# Side-chain changes in a minibinder against a CENP-V/GFA domain protein

The target is a CENP-V/GFA domain-containing protein from the fungal family Aspergillaceae.

Target sequence: MPYTGRCNCTSISITLPAQPERSVACHCLNCKKAGGGSFSINYFINQDDMTIEDPSQAMKIYHDPNTSSGNKIQRHFCSSCGSPLFTLSPKVPGKAYLKAALFDSVSKPESVFFGDKQEEWVSISTA

Starting binder sequence, 69 residues: GREERVRAKVRELVAEVERTMAALPPEHVDPEMRRITREVARRVDSMSLAELQFAEMTKLVMLGLLNIS

The target's site combines nonpolar and aromatic strand residues, including V24, F44, Y97 and F113, with loops carrying S68, S69, K91 and F114. The binder meets it mainly through helix 3 and the region around the start of helix 2. All structures and binding changes described here are computational predictions, not laboratory observations.

Each variant is made from and compared with the reference, the best design so far. Substitutions always name binder residues.

## 1. L63Q

Binder L63, in helix 3, rests against target K91 and V92. Is L63Q likely to reinforce the interaction?

Result: No, it likely undermines it severely, and leucine stays. The variant cannot be placed reliably on the target, so its contacts are unknown. A polar amide may be a poor partner for valine and the hydrocarbon stem of lysine.

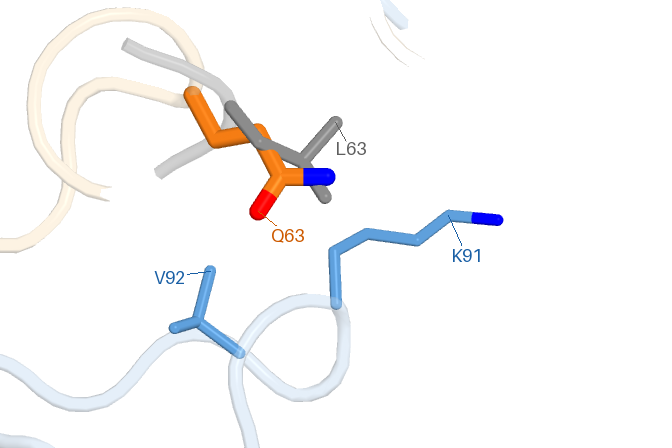
L63Q is overlaid on the earlier design's pose, with the old side chain gray, the new one orange, and target K91 and V92 blue. Each close-up shows one of several predicted models, with close polar atoms joined by dashes; a bond that most other predictions lack is treated as absent in the text.

## 2. L60Q

Binder L60, in helix 3, touches target F44 and V92. Is the L60Q variant expected to bind worse?

Result: No, it is predicted to bind better and becomes the reference. Q60 keeps the contact with F44 but leaves V92. Binder N67 gains a hydrogen bond to target S89 and switches from the side chain of target N71 to its backbone. Glutamine may suit a partly exposed position, its stem against the ring and its amide in water.

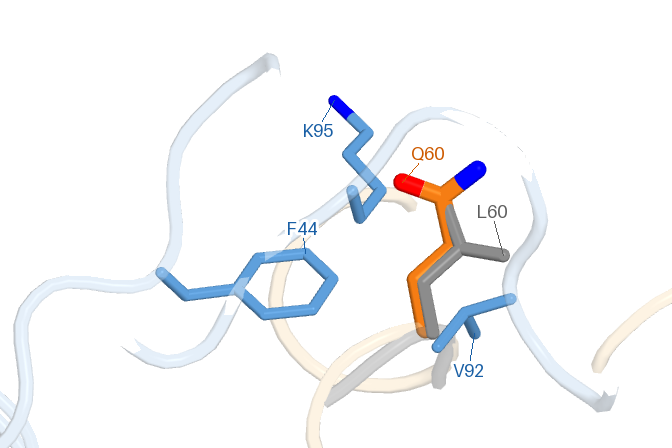
L60Q is shown with target F44, V92 and K95.

## 3. M62L

Binder M62, in helix 3, lies against target F113. Does M62L give better predicted affinity than the reference has?

Result: No, predicted affinity is poorer, and methionine stays. L62 still touches F113, but binder D30 loses contact with that ring. Branched leucine may fit among its neighbours less easily than flexible methionine.

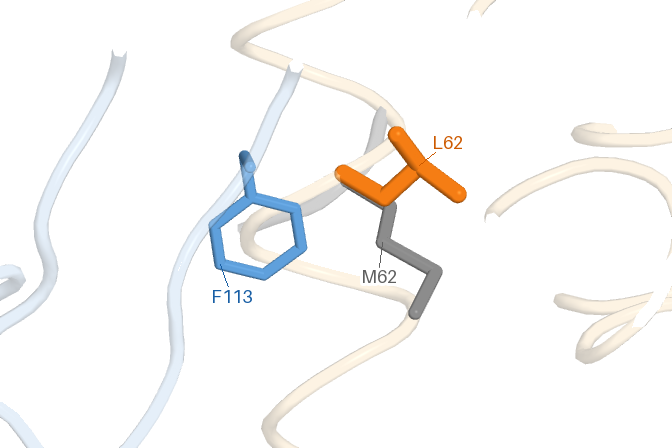
M62L is shown with target F113.

## 4. M57Y + N67D

In helix 3, binder M57 only grazes target F44. Binder N67 touches target K91 and hydrogen-bonds to target S69, S89 and the N71 backbone. Could M57Y + N67D weaken the interaction?

Result: Unlikely; the pair should strengthen it, and both substitutions enter the reference. Y57 lies against target R22 and F44, while D67 hydrogen-bonds to target S69, N71 and S89 and stays beside K91. The backbone of binder G64 gains a hydrogen bond to target Y97. The broad ring may cover more surface, and the carboxylate may suit nearby hydroxyls and lysine, but the contributions cannot be separated.

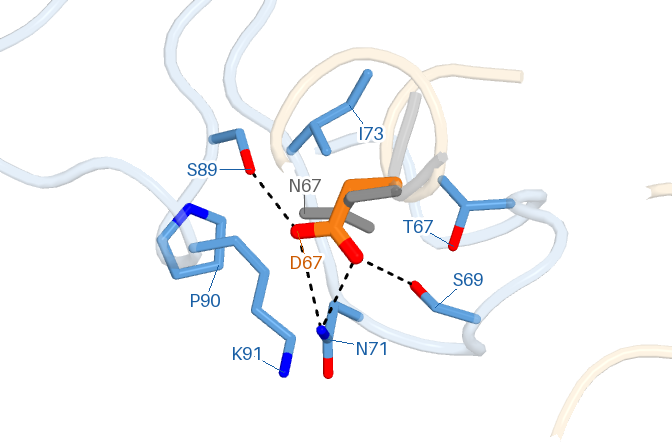
N67D is shown with target residues including S69, N71, S89 and K91.

## 5. F54H + I68M

In helix 3, binder F54 touches target R22 and E110. Binder I68 sits against target I73, T87 and Y97, its backbone hydrogen-bonded to target N30. Is F54H + I68M likely to reinforce the interaction?

Result: Yes, it likely does, and this variant becomes the reference. H54 leaves R22 and hydrogen-bonds to E110, while M68 keeps isoleucine's partners. Binder D67 gains hydrogen bonds to the backbone of target S68, as binder L24 and H28 lose contact with that serine. Histidine plausibly suits an acidic neighbour and methionine may settle more comfortably, though neither is tested alone.

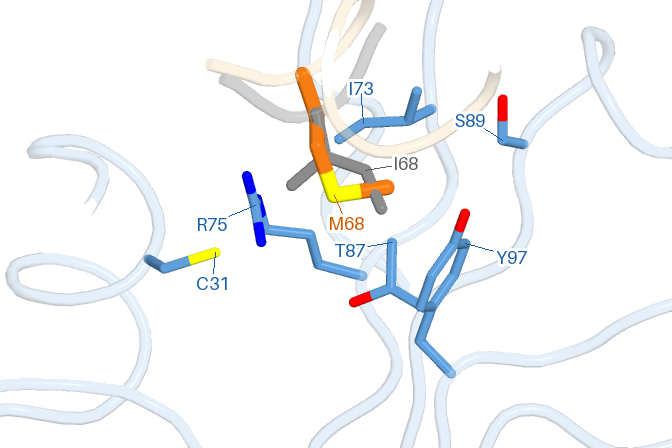
I68M is shown with target residues including I73, R75, T87 and Y97.

## 6. E27A + L66F

Binder loop residue E27 hydrogen-bonds through its backbone to target K117, and binder L66, in helix 3, brushes target S68 and F114. Is the E27A + L66F variant expected to bind worse?

Result: Yes, predicted binding is worse, and the reference stands. A27 loses the bond to K117, and F66 only skims target S68 and S69. Binder D67 trades its bonds to the target S68 backbone for contacts with target N71 and I73. The larger ring may displace its neighbours, or alanine may loosen the loop.

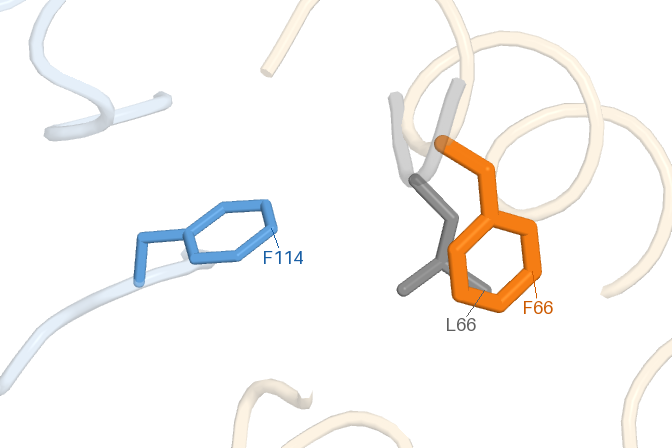
L66F is shown with target F114.

## 7. E27Y + V61Y

The backbone of binder E27 bonds to target K117. Binder V61, in helix 3, nestles among target V24, F44 and F113, its backbone hydrogen-bonded to target Y97. Does E27Y + V61Y improve predicted affinity?

Result: No, predicted affinity is far poorer, and neither substitution is kept. Both tyrosines preserve the old contacts. Y27 also leans on K117, while Y61 adds packing with Y97 and a hydrogen bond to target S111. These contacts do not explain the loss; crowding in a valine-sized space is one possibility.

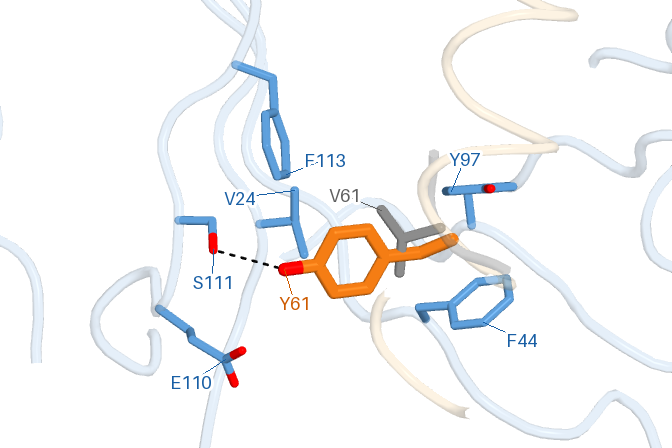
V61Y is shown with target residues including V24, F44, Y97 and F113.

## 8. M33Q + D67T

Binder M33, in helix 2, touches target F113 and F114. Binder D67 hydrogen-bonds to target S68 and S69 and touches target T67 and K91. Could M33Q + D67T weaken the interaction?

Result: Yes, it likely weakens it greatly, so the reference holds. Q33 retains only F113, and binder D30 loses its contact with that ring and its hydrogen bond to the F114 backbone. The new threonine bonds to target S69 and S89 but not S68. Poorer aromatic packing and a disrupted polar network may both contribute.

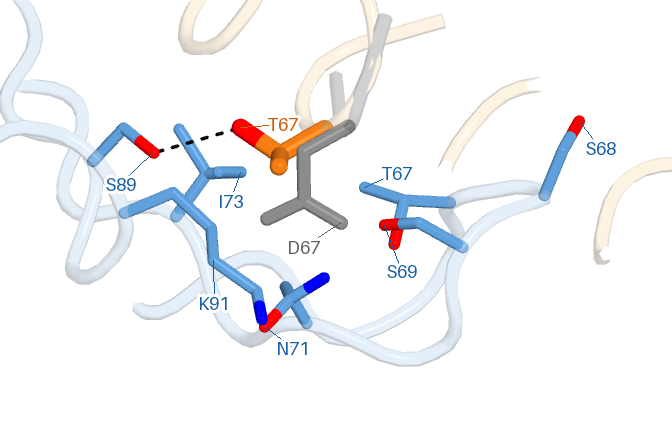
Binder D67T is shown with target residues including S68, S69, N71 and S89.

## 9. L63M + D67K

Binder L63 now only grazes target K91 and V92, while binder D67 bonds to target S68 and S69 beside K91. Is L63M + D67K likely to reinforce the interaction?

Result: No, it likely undermines it severely, and the pair is dropped. M63 makes faint contact with V92. K67 touches K91 and has a backbone bond to target S69, but lacks aspartate's side-chain hydrogen bonds. Placing a positive charge beside a lysine is a plausible cost, although L63M may share the blame.

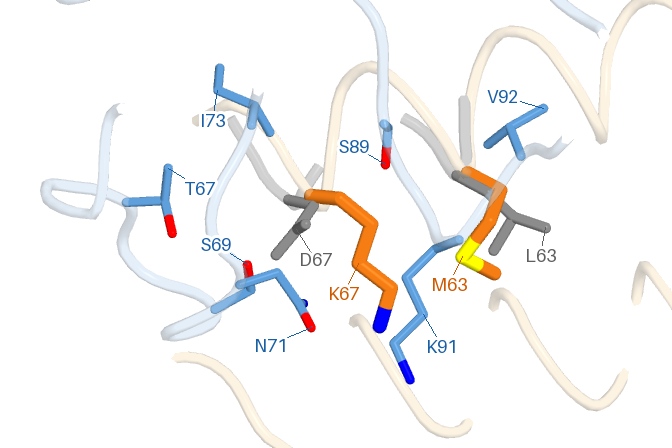
L63M + D67K is shown with target residues including S69, S89, K91 and V92.

## 10. D30I

Binder loop residue D30 touches target F113 and F114 and hydrogen-bonds to the F114 backbone, close to the like charge of target D116. Is the D30I variant expected to bind worse?

Result: Yes, predicted binding is far worse, and aspartate stays. I30 keeps only the packing against F114, and binder E27 and D67 lose backbone bonds to target K117 and S68, respectively. Aspartate's hydrogen bond probably positions the loop, a benefit that seems to outweigh any repulsion.

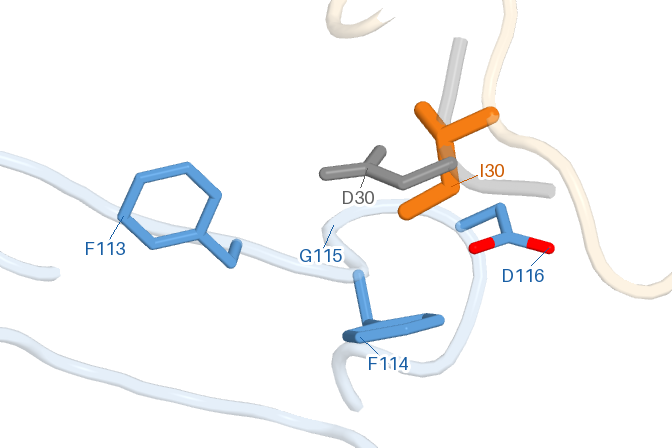
D30I is shown with target F113, F114, G115 and D116.

## 11. T58V

Binder T58, in helix 3, has no lasting contact with the target. Does T58V give better predicted affinity than the reference has?

Result: No, predicted affinity is about equal, and the reference is unchanged. V58 just reaches target F113. Exchanging a hydroxyl for a methyl group probably buries too little extra surface to matter.

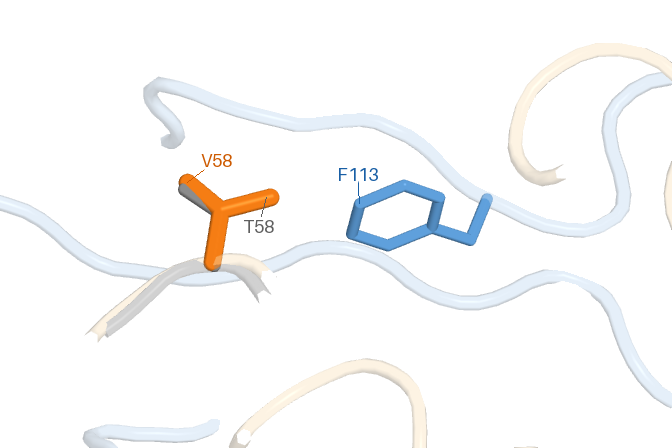
T58V is shown with target F113.

## 12. H54E + Q60W

Binder H54 hydrogen-bonds to target E110, and binder Q60 rests on target F44. Could H54E + Q60W weaken the interaction?

Result: Yes, it likely does, and neither substitution is kept. E54 forms a salt bridge with target R22 but sits near negatively charged E110. W60 touches target F44 and V92 and makes a backbone bond to target Y97, while binder L65 loses its own bond to Y97 and binder D67 releases the target S68 backbone. Repulsion or a shift caused by tryptophan's bulk may outweigh the gains.

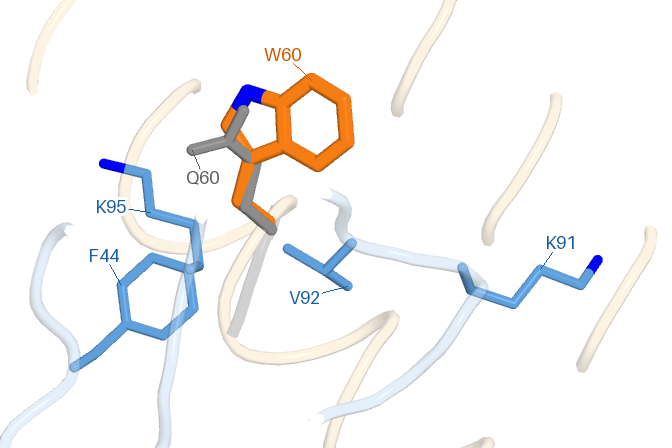
Q60W is shown with target F44, K91, V92 and K95.

## 13. D67T

Binder D67 hydrogen-bonds to the backbones and side chains of target S68 and S69. Is D67T on its own likely to reinforce the interaction?

Result: No, it likely undermines it, and aspartate stays. Threonine again bonds to target S69 and S89 and touches target N71 and K91, giving up S68. A neutral hydroxyl probably cannot replace the carboxylate in this loop. The predicted loss is smaller than in variant 8, suggesting that M33Q adds harm there.

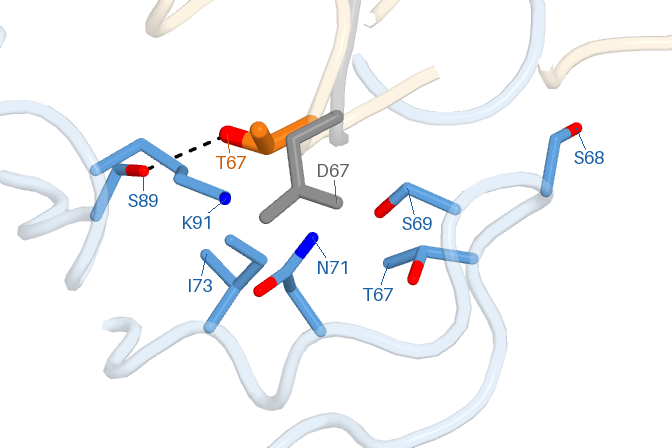
Binder D67T is shown with target residues including S68, S69, S89 and K91.

## 14. M33W + Y57Q

Binder M33 lies against target F113 and F114, and binder Y57 against target R22 and F44. Is the M33W + Y57Q variant expected to bind worse?

Result: Yes, it is predicted to bind far worse and is set aside. W33 still touches both phenylalanines, but binder D30 loses its hydrogen bond to the F114 backbone. Q57 leaves R22 and scarcely reaches F44, and binder G64 loses its bond to target Y97. Too much bulk at 33 and too little surface at 57 are both plausible causes.

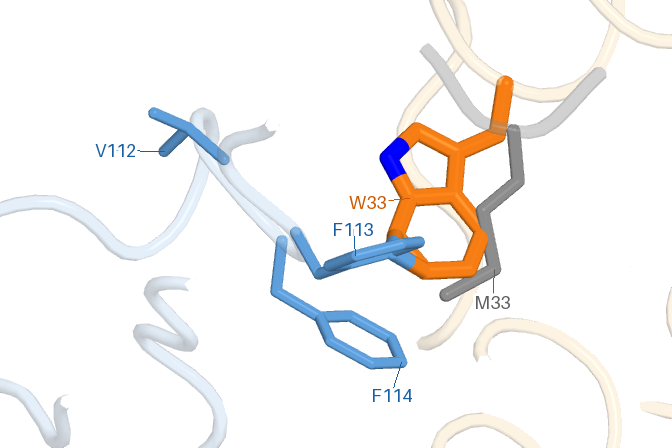
M33W is shown with target V112, F113 and F114.

## 15. E27D + E32D

Binder E27 bonds through its backbone to target K117, and binder E32, in helix 2, brushes target V112. Does E27D + E32D improve predicted affinity?

Result: No, predicted affinity is about equal, so the reference stands. D27 keeps the backbone bond, and D32 has no persistent target contact. Shortening these side chains probably costs little because it preserves their charge and removes only a marginal contact.

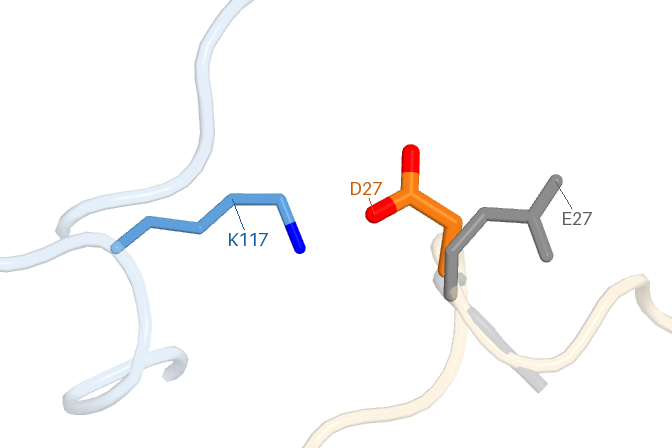
E27D is shown with target K117.

## 16. H28N

Binder loop residue H28 makes only glancing contact with target F114. Could H28N weaken the interaction?

Result: Unlikely; it should stay similar, and the reference is retained. N28 grazes F114 as histidine does, which suggests that this side chain contributes little in the present pose.

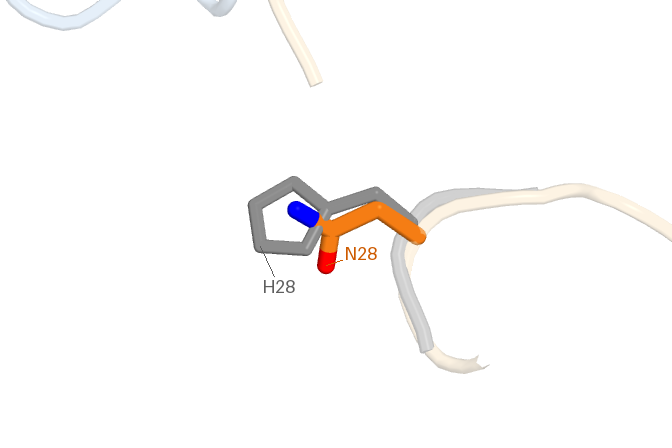
H28N is shown with no target residue near enough to be drawn.

## 17. D30Y + L65M

Binder D30 touches target F113 and F114 and bonds to the F114 backbone. Binder L65, in helix 3, contacts target C26, Y97 and F113, with a backbone bond to Y97. Is D30Y + L65M likely to reinforce the interaction?

Result: No, it likely undermines it, and the pair is dropped. M65 keeps leucine's contacts. Y30 spreads over target F114, G115 and D116 without the hydrogen bond, and binder E27 and G64 lose their bonds to target K117 and Y97, respectively. The resemblance to D30I points to position 30, though the effect of L65M is not isolated.

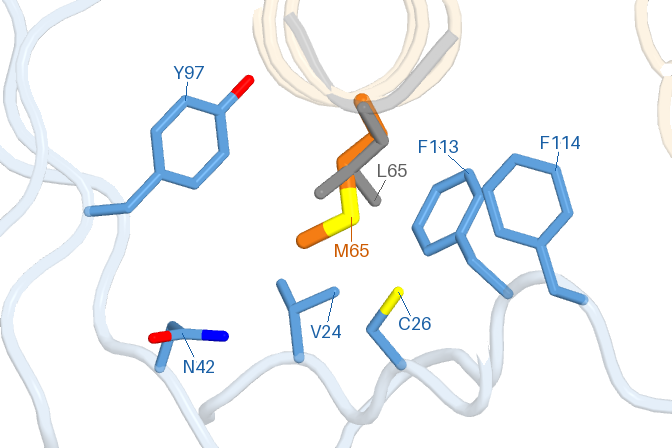
L65M is shown with target residues including V24, C26, Y97 and F113.

## 18. D30L + V61I

Binder D30 bonds to the backbone of target F114, and binder V61 sits among target V24, F44 and F113. Is the D30L + V61I variant expected to bind worse?

Result: Yes, predicted binding is far worse, and the reference holds. L30 touches target F114 and D116 without the hydrogen bond. I61 keeps valine's partners, but binder E27, Y57 and G64 lose their links to target K117, R22 and Y97, respectively. The missing aspartate is again a likely cause, and the extra carbon at 61 may also nudge the helix.

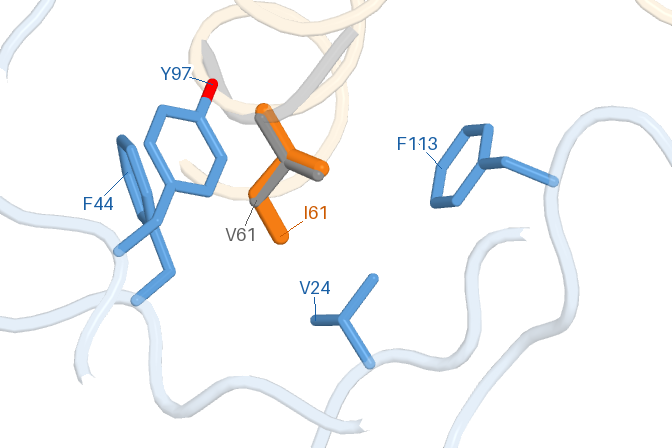
V61I is shown with target V24, F44, Y97 and F113.

## The final design and what the target wants

The best design is variant 5, which carries F54H + M57Y + L60Q + N67D + I68M. It is predicted to bind far better than the starting design, and its interface is modelled with confidence.

Final sequence: GREERVRAKVRELVAEVERTMAALPPEHVDPEMRRITREVARRVDSMSLAELQHAEYTKQVMLGLLDMS

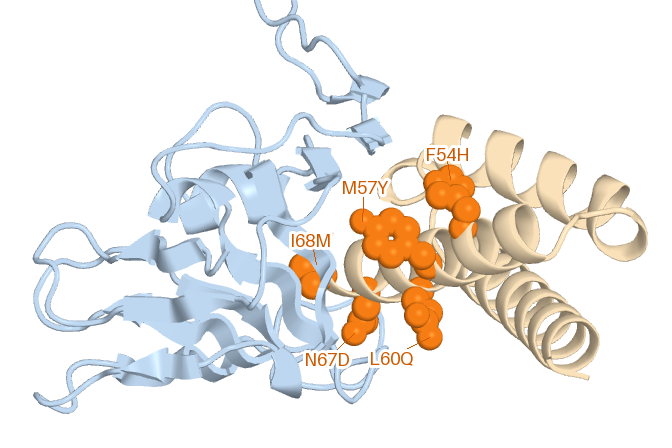
The final complex is shown with the target pale blue, the binder pale orange, and the side chains that differ from the start as orange spheres.

The predictions favor modestly sized nonpolar side chains over the target's aromatic surface: binder V61, M62 and L65 around target F113, binder M33 against target F113 and F114, and binder M68 against target I73, T87 and Y97. Beside target F44, they favor glutamine over leucine at binder position 60. Tyrosine at 57, reaching target R22 and F44, and histidine at 54, bonding to target E110, also appear useful, although they and M68 improve the design only as members of pairs.

Aspartates appear to anchor the polar contacts, with binder D30 holding the backbone of target F114 and binder D67 holding target S68 and S69. Every variant that replaces either aspartate is predicted to bind worse. Conservative changes at binder positions 27, 28, 32 and 58 make little computed difference.

The predictions disfavor glutamine at binder positions 63 and 33, leucine at 62, hydrophobic residues at 30 and threonine at 67. On the weaker evidence of paired substitutions, they also argue against large rings at 33, 60, 61 and 66, a negative charge at 54 and a positive charge at 67. Overall, they favor close fit and intact hydrogen bonds over added bulk.